The target is a PAS domain-containing protein from Archaea, possibly a single domain of it: MAKQESKTQHEELIKGVYEQLKEVLEESKQAIYIYYDDTHKICNQRFASLLGYKSVEEWSAVNKPFTEAFVNDESQEILVTTYRNAMEDKIGSDIEVSWKKKTGESVRTKVIMVPISHNGELLALHFISKI

The starting binder is a nanobody, numbered sequentially along its chain: AVQLQASGGGFVQPGGSLRLSCAASGFTFSKYVMGWFRQAPGKEREFVSAIIVLVDASYYADSVKGRFTISRDNSKNTVYLQMNSLRAEDTATYYCAATDLVDFSSRSGYDYWGQGTQVTVSS

The predicted pose of the binder on its target:
Amino acid sequence: MAKQESKTQHEELIKGVYEQLKEVLEESKQAIYIYYDDTHKICNQRFASLLGYKSVEEWSAVNKPFTEAFVNDESQEILVTTYRNAMEDKIGSDIEVSWKKKTGESVRTKVIMVPISHNGELLALHFISKI
Amino acid sequence: AVQLQASGGGFVQPGGSLRLSCAASGFTFSKYVMGWFRQAPGKEREFVSAIIVLVDASYYADSVKGRFTISRDNSKNTVYLQMNSLRAEDTATYYCAATDLVDFSSRSGYDYWGQGTQVTVSS
């Protein structure tokens, strides 16, 4: 009961965040994704395309742990550590990440990770640029 | 017309503090990213800090993290840069800038720029 109600609240959370940031997601020339947890994430088309996915929906539907699905081994620890620190300190940070594309190819980018709040919940907003 | 008015610069000893202000007009403040950049003589303009006004989210260059704090006052359409523990290498002209969409850590991502305000840190 509590877990199922929490999942419904998280789905409403991600929809509300999308509506708040819709113009940024649709109009930015950067690849962007927003992460709450492995099953509640959204991105813009530029990010989906960067990783070789046909659509935002295809990318969002991936049912694996985030780092296992999208991040090469050499970048997994730094991404997780940066995420934890950013959420704890509520201050943005930047790193370089080696991404695993759907095709199996790698792409290395700069990532600016920024914690954001929506209705008392904390999420990670990411801006992606090529090195 | 978009206008950005930076102020609050001055002369300060190492270890001191200053607070910069950037008053904005001519756009919907809440839809913008506001940034601070600085330029020392003979160097390129470099990123200092930005705030995503809509979500009150801030980001800092590594060189100022922990010492500088960016903030906003939506009622005054103003962003602030509180600069603490100032060092000689912080001496520069500080510029505020605004962009509505793009790479906010890059100078080329900003559409609008204010006049600079001078910060001098010296014994």

Every structure here is predicted, and every verdict on binding is calculated from those models rather than measured.

We begin with F104I in the binder's CDR3, where Phe104 rests against the target's Ile112 and Phe127. The predicted effect is positive, and this design becomes our reference, the best so far, on which the next mutation is made. Ile104 keeps the contact with Phe127 and adds a backbone hydrogen bond with target Gln30. The whole binder also shifts, bringing its Ala57 and Tyr59 onto target Val114, so the benefit may lie in how the nanobody settles once the ring is gone.

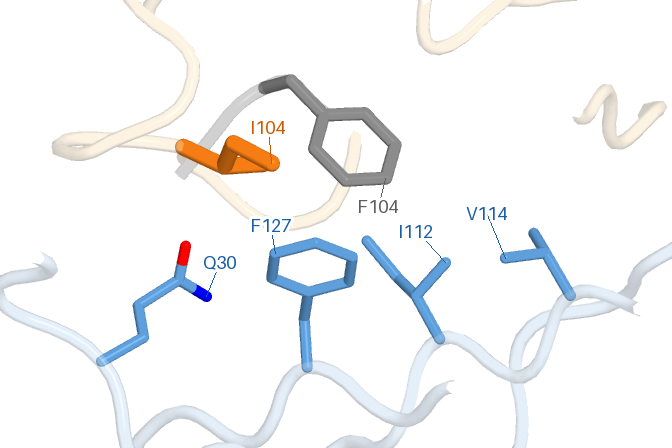
F104I, with the old side chain in gray, the new one in orange, and target Gln30, Ile112, Val114 and Phe127 in blue. Throughout, dashed lines are the polar contacts of just the one model drawn; the discussion ignores those that don't recur across predictions.

Step two is L54I in CDR2, where Leu54 only grazes the target's Gln20, Leu21 and Val24. The design ranks far lower. Ile54 lies against Gln20 and makes a backbone hydrogen bond with it, but binder Ala57 and Tyr59 both leave target Val114. Branching closer to the backbone may reposition the loop at the expense of that hydrophobic packing.

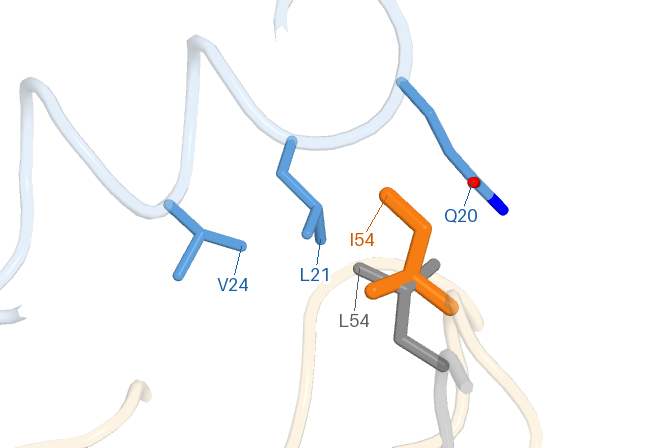
L54I beside target Gln20, Leu21 and Val24.

Step three pairs L54I with I104F, replacing the same lightly engaged leucine and the isoleucine that meets target Gln30 and Phe127. The modelled interface deteriorates. Ile54 now engages target Gln20, Leu21 and Val24, while Phe104 reaches only Ile112, and binder Val102 loses its backbone bond to target Lys29. The drop is smaller than with L54I alone, which suggests that the two positions influence each other.

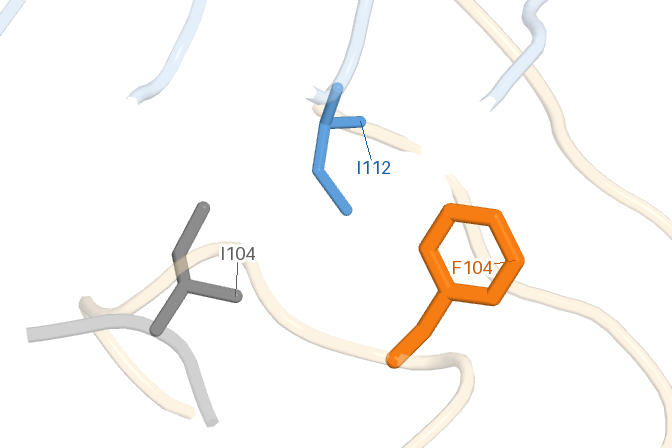
I104F near target Ile112, with the old binder laid onto the new pose.

In step four we make V102S and D103E in CDR3. Val102 touches the target's Glu27 and Ser28 and pairs backbone to backbone with its Lys29, while Asp103 forms a salt bridge with that lysine. The calculation favors the pair, and both mutations join the reference. Ser102 keeps the backbone pairing and adds a backbone hydrogen bond with Ser28. Glu103 lies against target Gln30, and binder Ile104 gains target Ile112. A small polar residue plausibly suits this polar target loop, though we cannot divide the credit between the two mutations.

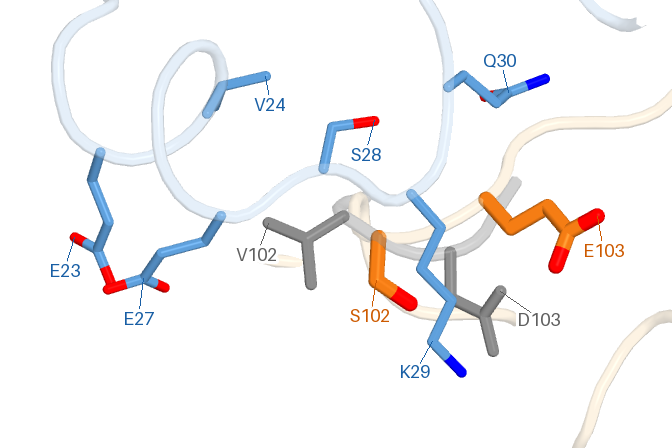
V102S and D103E along target Glu27, Ser28, Lys29 and Gln30.

Step five, S102E, replaces the serine that now bonds with target Ser28 and Lys29. The predicted effect is strongly negative. Glu102 touches Lys29, but both hydrogen bonds disappear and no salt bridge forms. Losing those bonds is the likely cost, and a negative charge near target Glu27 may add to it.

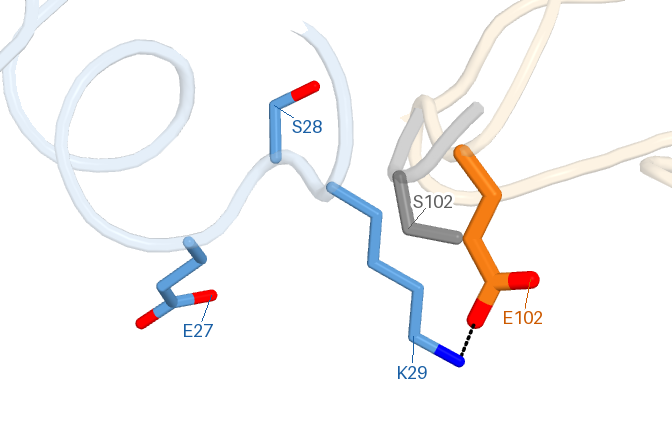
S102E with target Glu27, Ser28 and Lys29.

Step six combines S102L and I104L. The serine holds those same two bonds, and the isoleucine meets target Gln30, Ile112 and Phe127. This design ranks far below the reference. Leu102 touches target Val24, and Leu104 retains Ile112 and Phe127, but the backbone hydrogen bonds at both positions vanish. Hydrophobic contact apparently does not make up for a looser hold on the target loop.

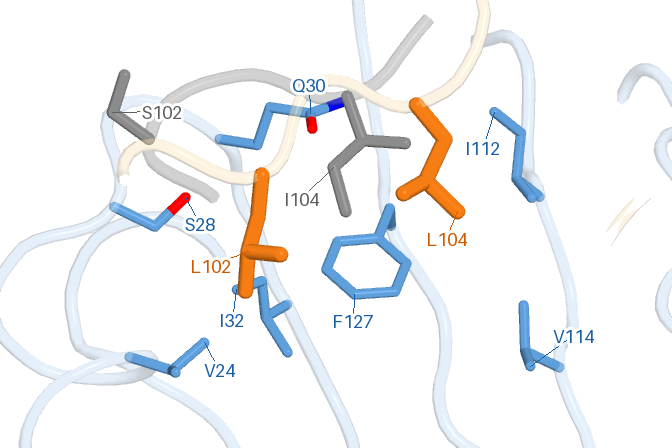
S102L and I104L among target Val24, Ser28, Gln30, Ile112 and Phe127.

For step seven, S106R and R107S move an arginine one place along CDR3. Ser106 hydrogen-bonds to target Asp94, and Arg107 sits near the like charge of target Lys110. The swap is disfavored by the calculation. Arg106 makes a salt bridge with Asp94, Ser107 finds no lasting partner, and binder Lys65 loses its hydrogen bond to target Ser93. The charges look better matched, so the local contacts do not explain the result.

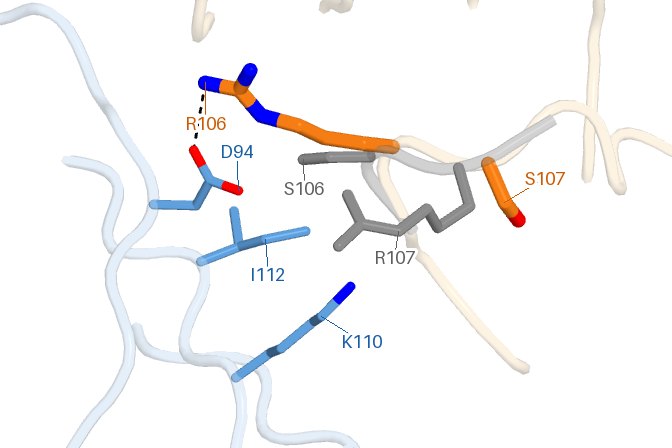
S106R and R107S near target Asp94, Lys110 and Ile112.

Step eight takes us to CDR2 with V55Y and Y59M. Val55 rests on target Ile116, and Tyr59 spreads across target Gly92, Ser93, Ile112 and Val114. The predicted effect is about neutral, and the reference stays. Tyr55 keeps Ile116, reaches target Leu21 and hydrogen-bonds to target Gln20, whereas Met59 retains only Gly92. A gain at one position may be cancelling a loss at the other.

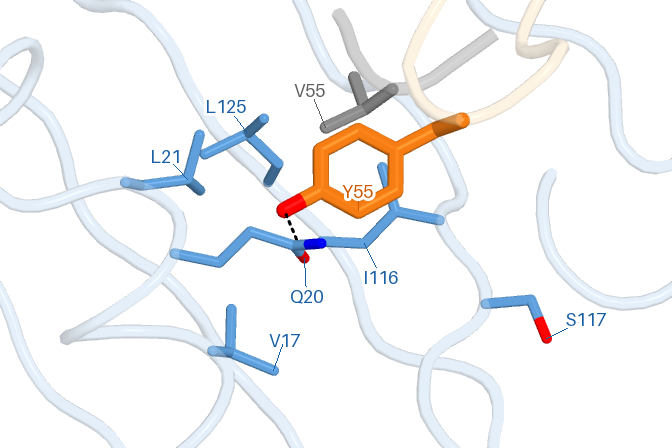
V55Y with target Gln20, Leu21, Ile116 and Leu125.

Step nine brings L54I together with I104N. Leu54 still skims target Gln20, Leu21 and Val24, and Ile104 bonds with target Gln30 while contacting Ile112 and Phe127. The modelled interface improves, and we carry both mutations forward. Neither new residue does much directly: Ile54 brushes Leu21 and Val24, and Asn104 hardly reaches Gln30. Elsewhere, binder Val55 gains target Leu21 and Leu125, and binder Tyr59 trades target Val114 for Asp94. The benefit probably comes from how the neighbours settle. Notice that L54I, so costly alone in an earlier background, is acceptable in this company.

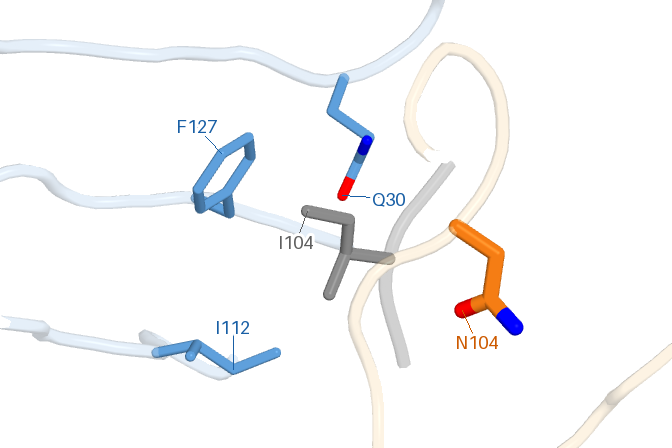
I104N beside target Gln30, Ile112 and Phe127.

Step ten, N104F with S106L, changes two residues that only lightly touch target Gln30 and Ile112, respectively. The design ranks lower. Phe104 bonds with Gln30 and meets target Ile112 and Phe127, and Leu106 lies against target Asp94 and Ile112. However, binder Val55 loses target Leu125, and binder Leu101 loses its backbone bond with Gln30. The added bulk seems to win local contacts by disturbing others.

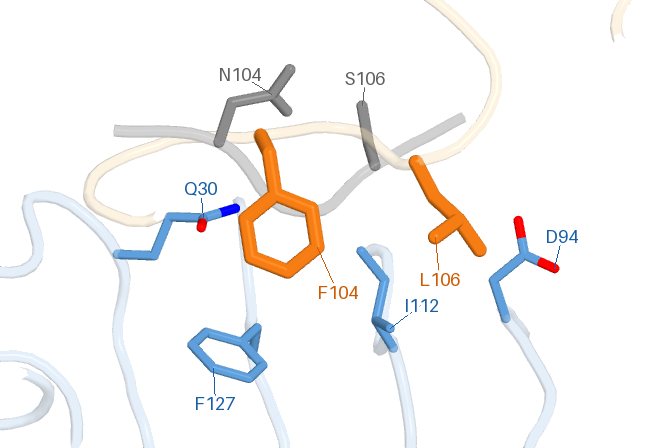
N104F and S106L with target Gln30, Asp94, Ile112 and Phe127.

In step eleven we have A57T and S105K. Ala57 sits on target Val114, while Ser105 hydrogen-bonds with target Gln30 and touches Phe127. The calculation strongly disfavors the pair. It yields no reliable placement of the binder, so we have no new contacts to read. Either small residue may occupy a space too tight for its replacement.

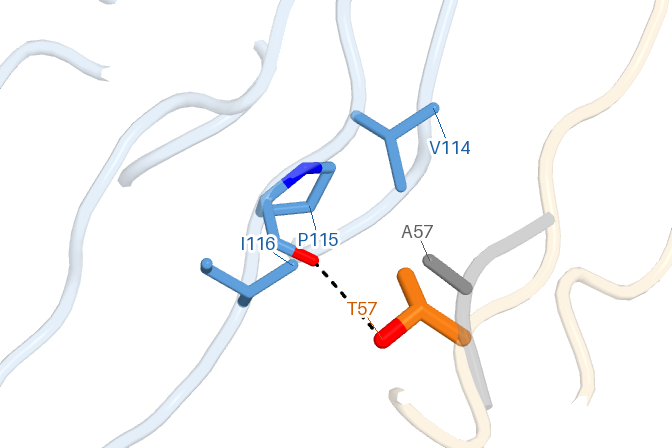
A57T near target Val114, Pro115 and Ile116.

Step twelve is S102V with S106L. Ser102 bonds with target Ser28 and Lys29, and Ser106 just reaches target Ile112. The modelled interface deteriorates sharply. Val102 gives up both bonds and lies against target Glu23 and Glu27, while Leu106 meets Ile112 and Phe127. Binder Ile52 and Ala57 also come off target Val114. Valine supported the Lys29 bond in earlier designs, so the trouble may be a displacement of both loops by this combination.

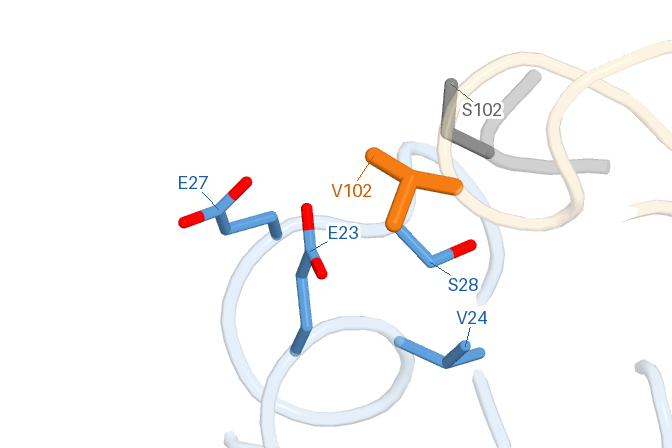
S102V among target Glu23, Val24, Glu27 and Ser28.

Step thirteen combines S102L, at that same hydrogen-bonded serine, with R107S, at an arginine that in this reference forms a salt bridge with target Asp94. The predicted effect is negative. This time Leu102 preserves both backbone bonds and adds packing against target Val24, Glu27 and Ser28. Ser107 offers Asp94 only a hydrogen bond, making the missing charge pair the likelier cause.

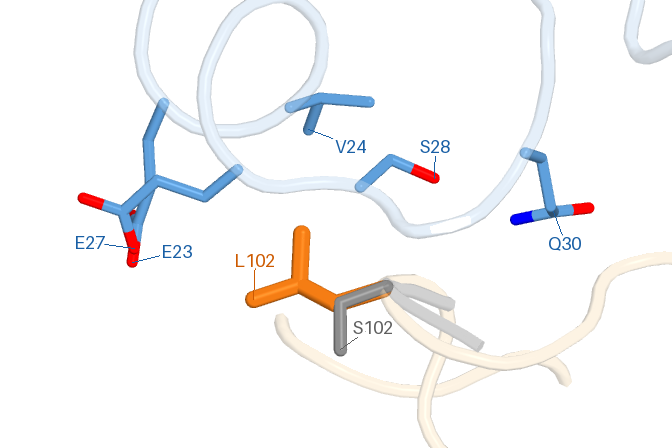
S102L with target Val24, Glu27, Ser28 and Gln30.

Step fourteen introduces K31Y and N104Y. Lys31, in CDR1, makes a salt bridge with target Glu23, and Asn104 lies at the edge of target Gln30. The design ranks far lower, and its position on the target is too uncertain to describe. Tyrosine cannot supply the lysine's charge, and a ring at 104 may unsettle CDR3, but we cannot tell which matters.

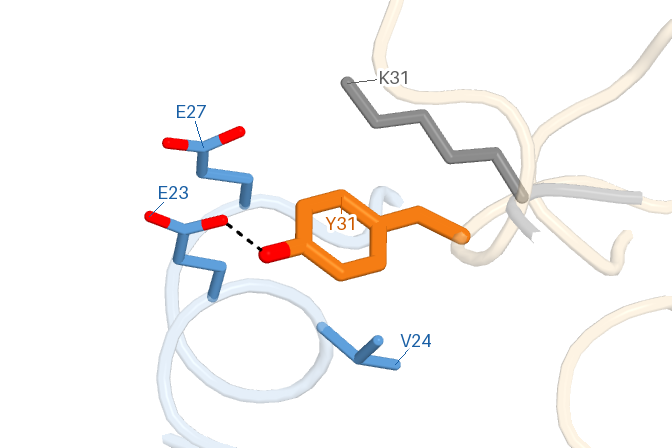
K31Y beside target Glu23, Val24 and Glu27.

Step fifteen makes A57P and E103S. Ala57 contacts target Val114, and Glu103 now forms a salt bridge with target Lys29. The predicted effect is strongly negative, again without a dependable model of the complex. Proline could distort the CDR2 backbone, and serine removes a complementary charge; either might be responsible.

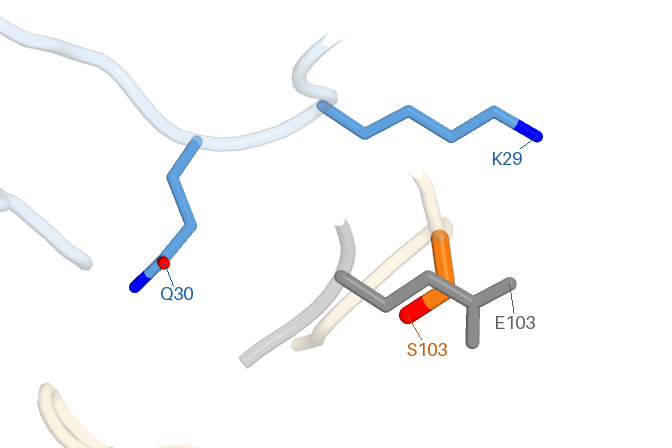
E103S near target Lys29 and Gln30.

Step sixteen tests R107S alone, replacing the arginine paired with target Asp94. The modelled interface deteriorates greatly. Ser107 makes no consistent contact, and binder Tyr59 also loses Asp94, which points to the salt bridge as an anchor for this side of the interface. The same mutation costs less alongside S102L, so that leucine, with its backbone bonds intact, may partly compensate.

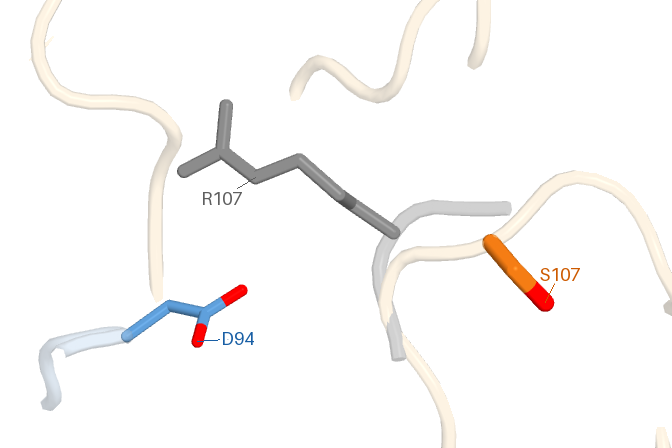
R107S opposite target Asp94.

The best design overall is therefore the reference from step nine, which differs from the start by L54I, V102S, D103E and F104N. It ranks far higher than the starting nanobody, and its interface is predicted with confidence.

Its sequence is: AVQLQASGGGFVQPGGSLRLSCAASGFTFSKYVMGWFRQAPGKEREFVSAIIVIVDASYYADSVKGRFTISRDNSKNTVYLQMNSLRAEDTATYYCAATDLSENSSRSGYDYWGQGTQVTVSS

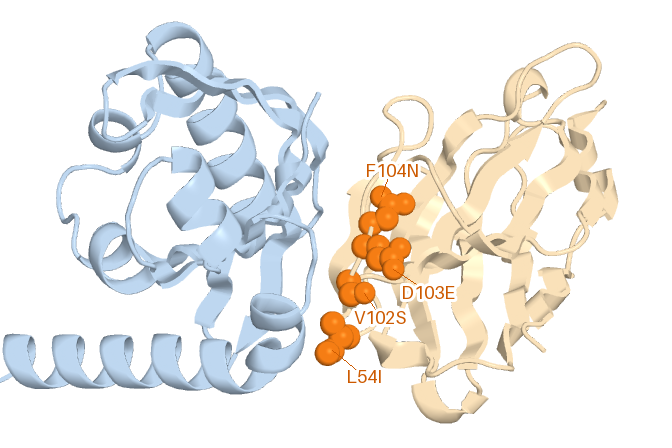
The final complex, with the target in pale blue, the binder in pale orange, and the side chains that differ from the start as orange spheres.

So what does this target want? The predictions favor a CDR2 that covers its hydrophobic surface, with binder Ile52 on target Val114 and Phe127, Val55 on Leu21, Ile116 and Leu125, and a small Ala57 on Val114. Beside these, binder Ser58 pairs with the backbone of target Gly92, the broad ring of Tyr59 covers target Gly92, Asp94 and Ile112, and framework Tyr60 rests on target Ile91.

In CDR3, they favor hydrogen bonds to the target loop from Ser28 to Gln30, supplied by binder Leu101, Ser102 and Ser105, with Leu101 also covering target Val24 and Phe127. At 102, keeping the backbone bonds seems to matter more than size alone. Binder positions 54, 104 and 106 need little direct contact, and the preferred combination is isoleucine, asparagine and serine. Complementary charges complete the interface: binder Lys31 with target Glu23, Glu103 with Lys29, and Arg107 with Asp94, of which only the last is tested by a single mutation.

The predictions argue against removing that arginine, placing glutamate at 102, or pulling CDR2 off target Val114. Larger residues at 57 and at 104 to 106 are also disfavored, although that evidence comes from paired mutations. Above all, they favor mutations that leave both loops well seated, even when the new side chain itself touches less of the target.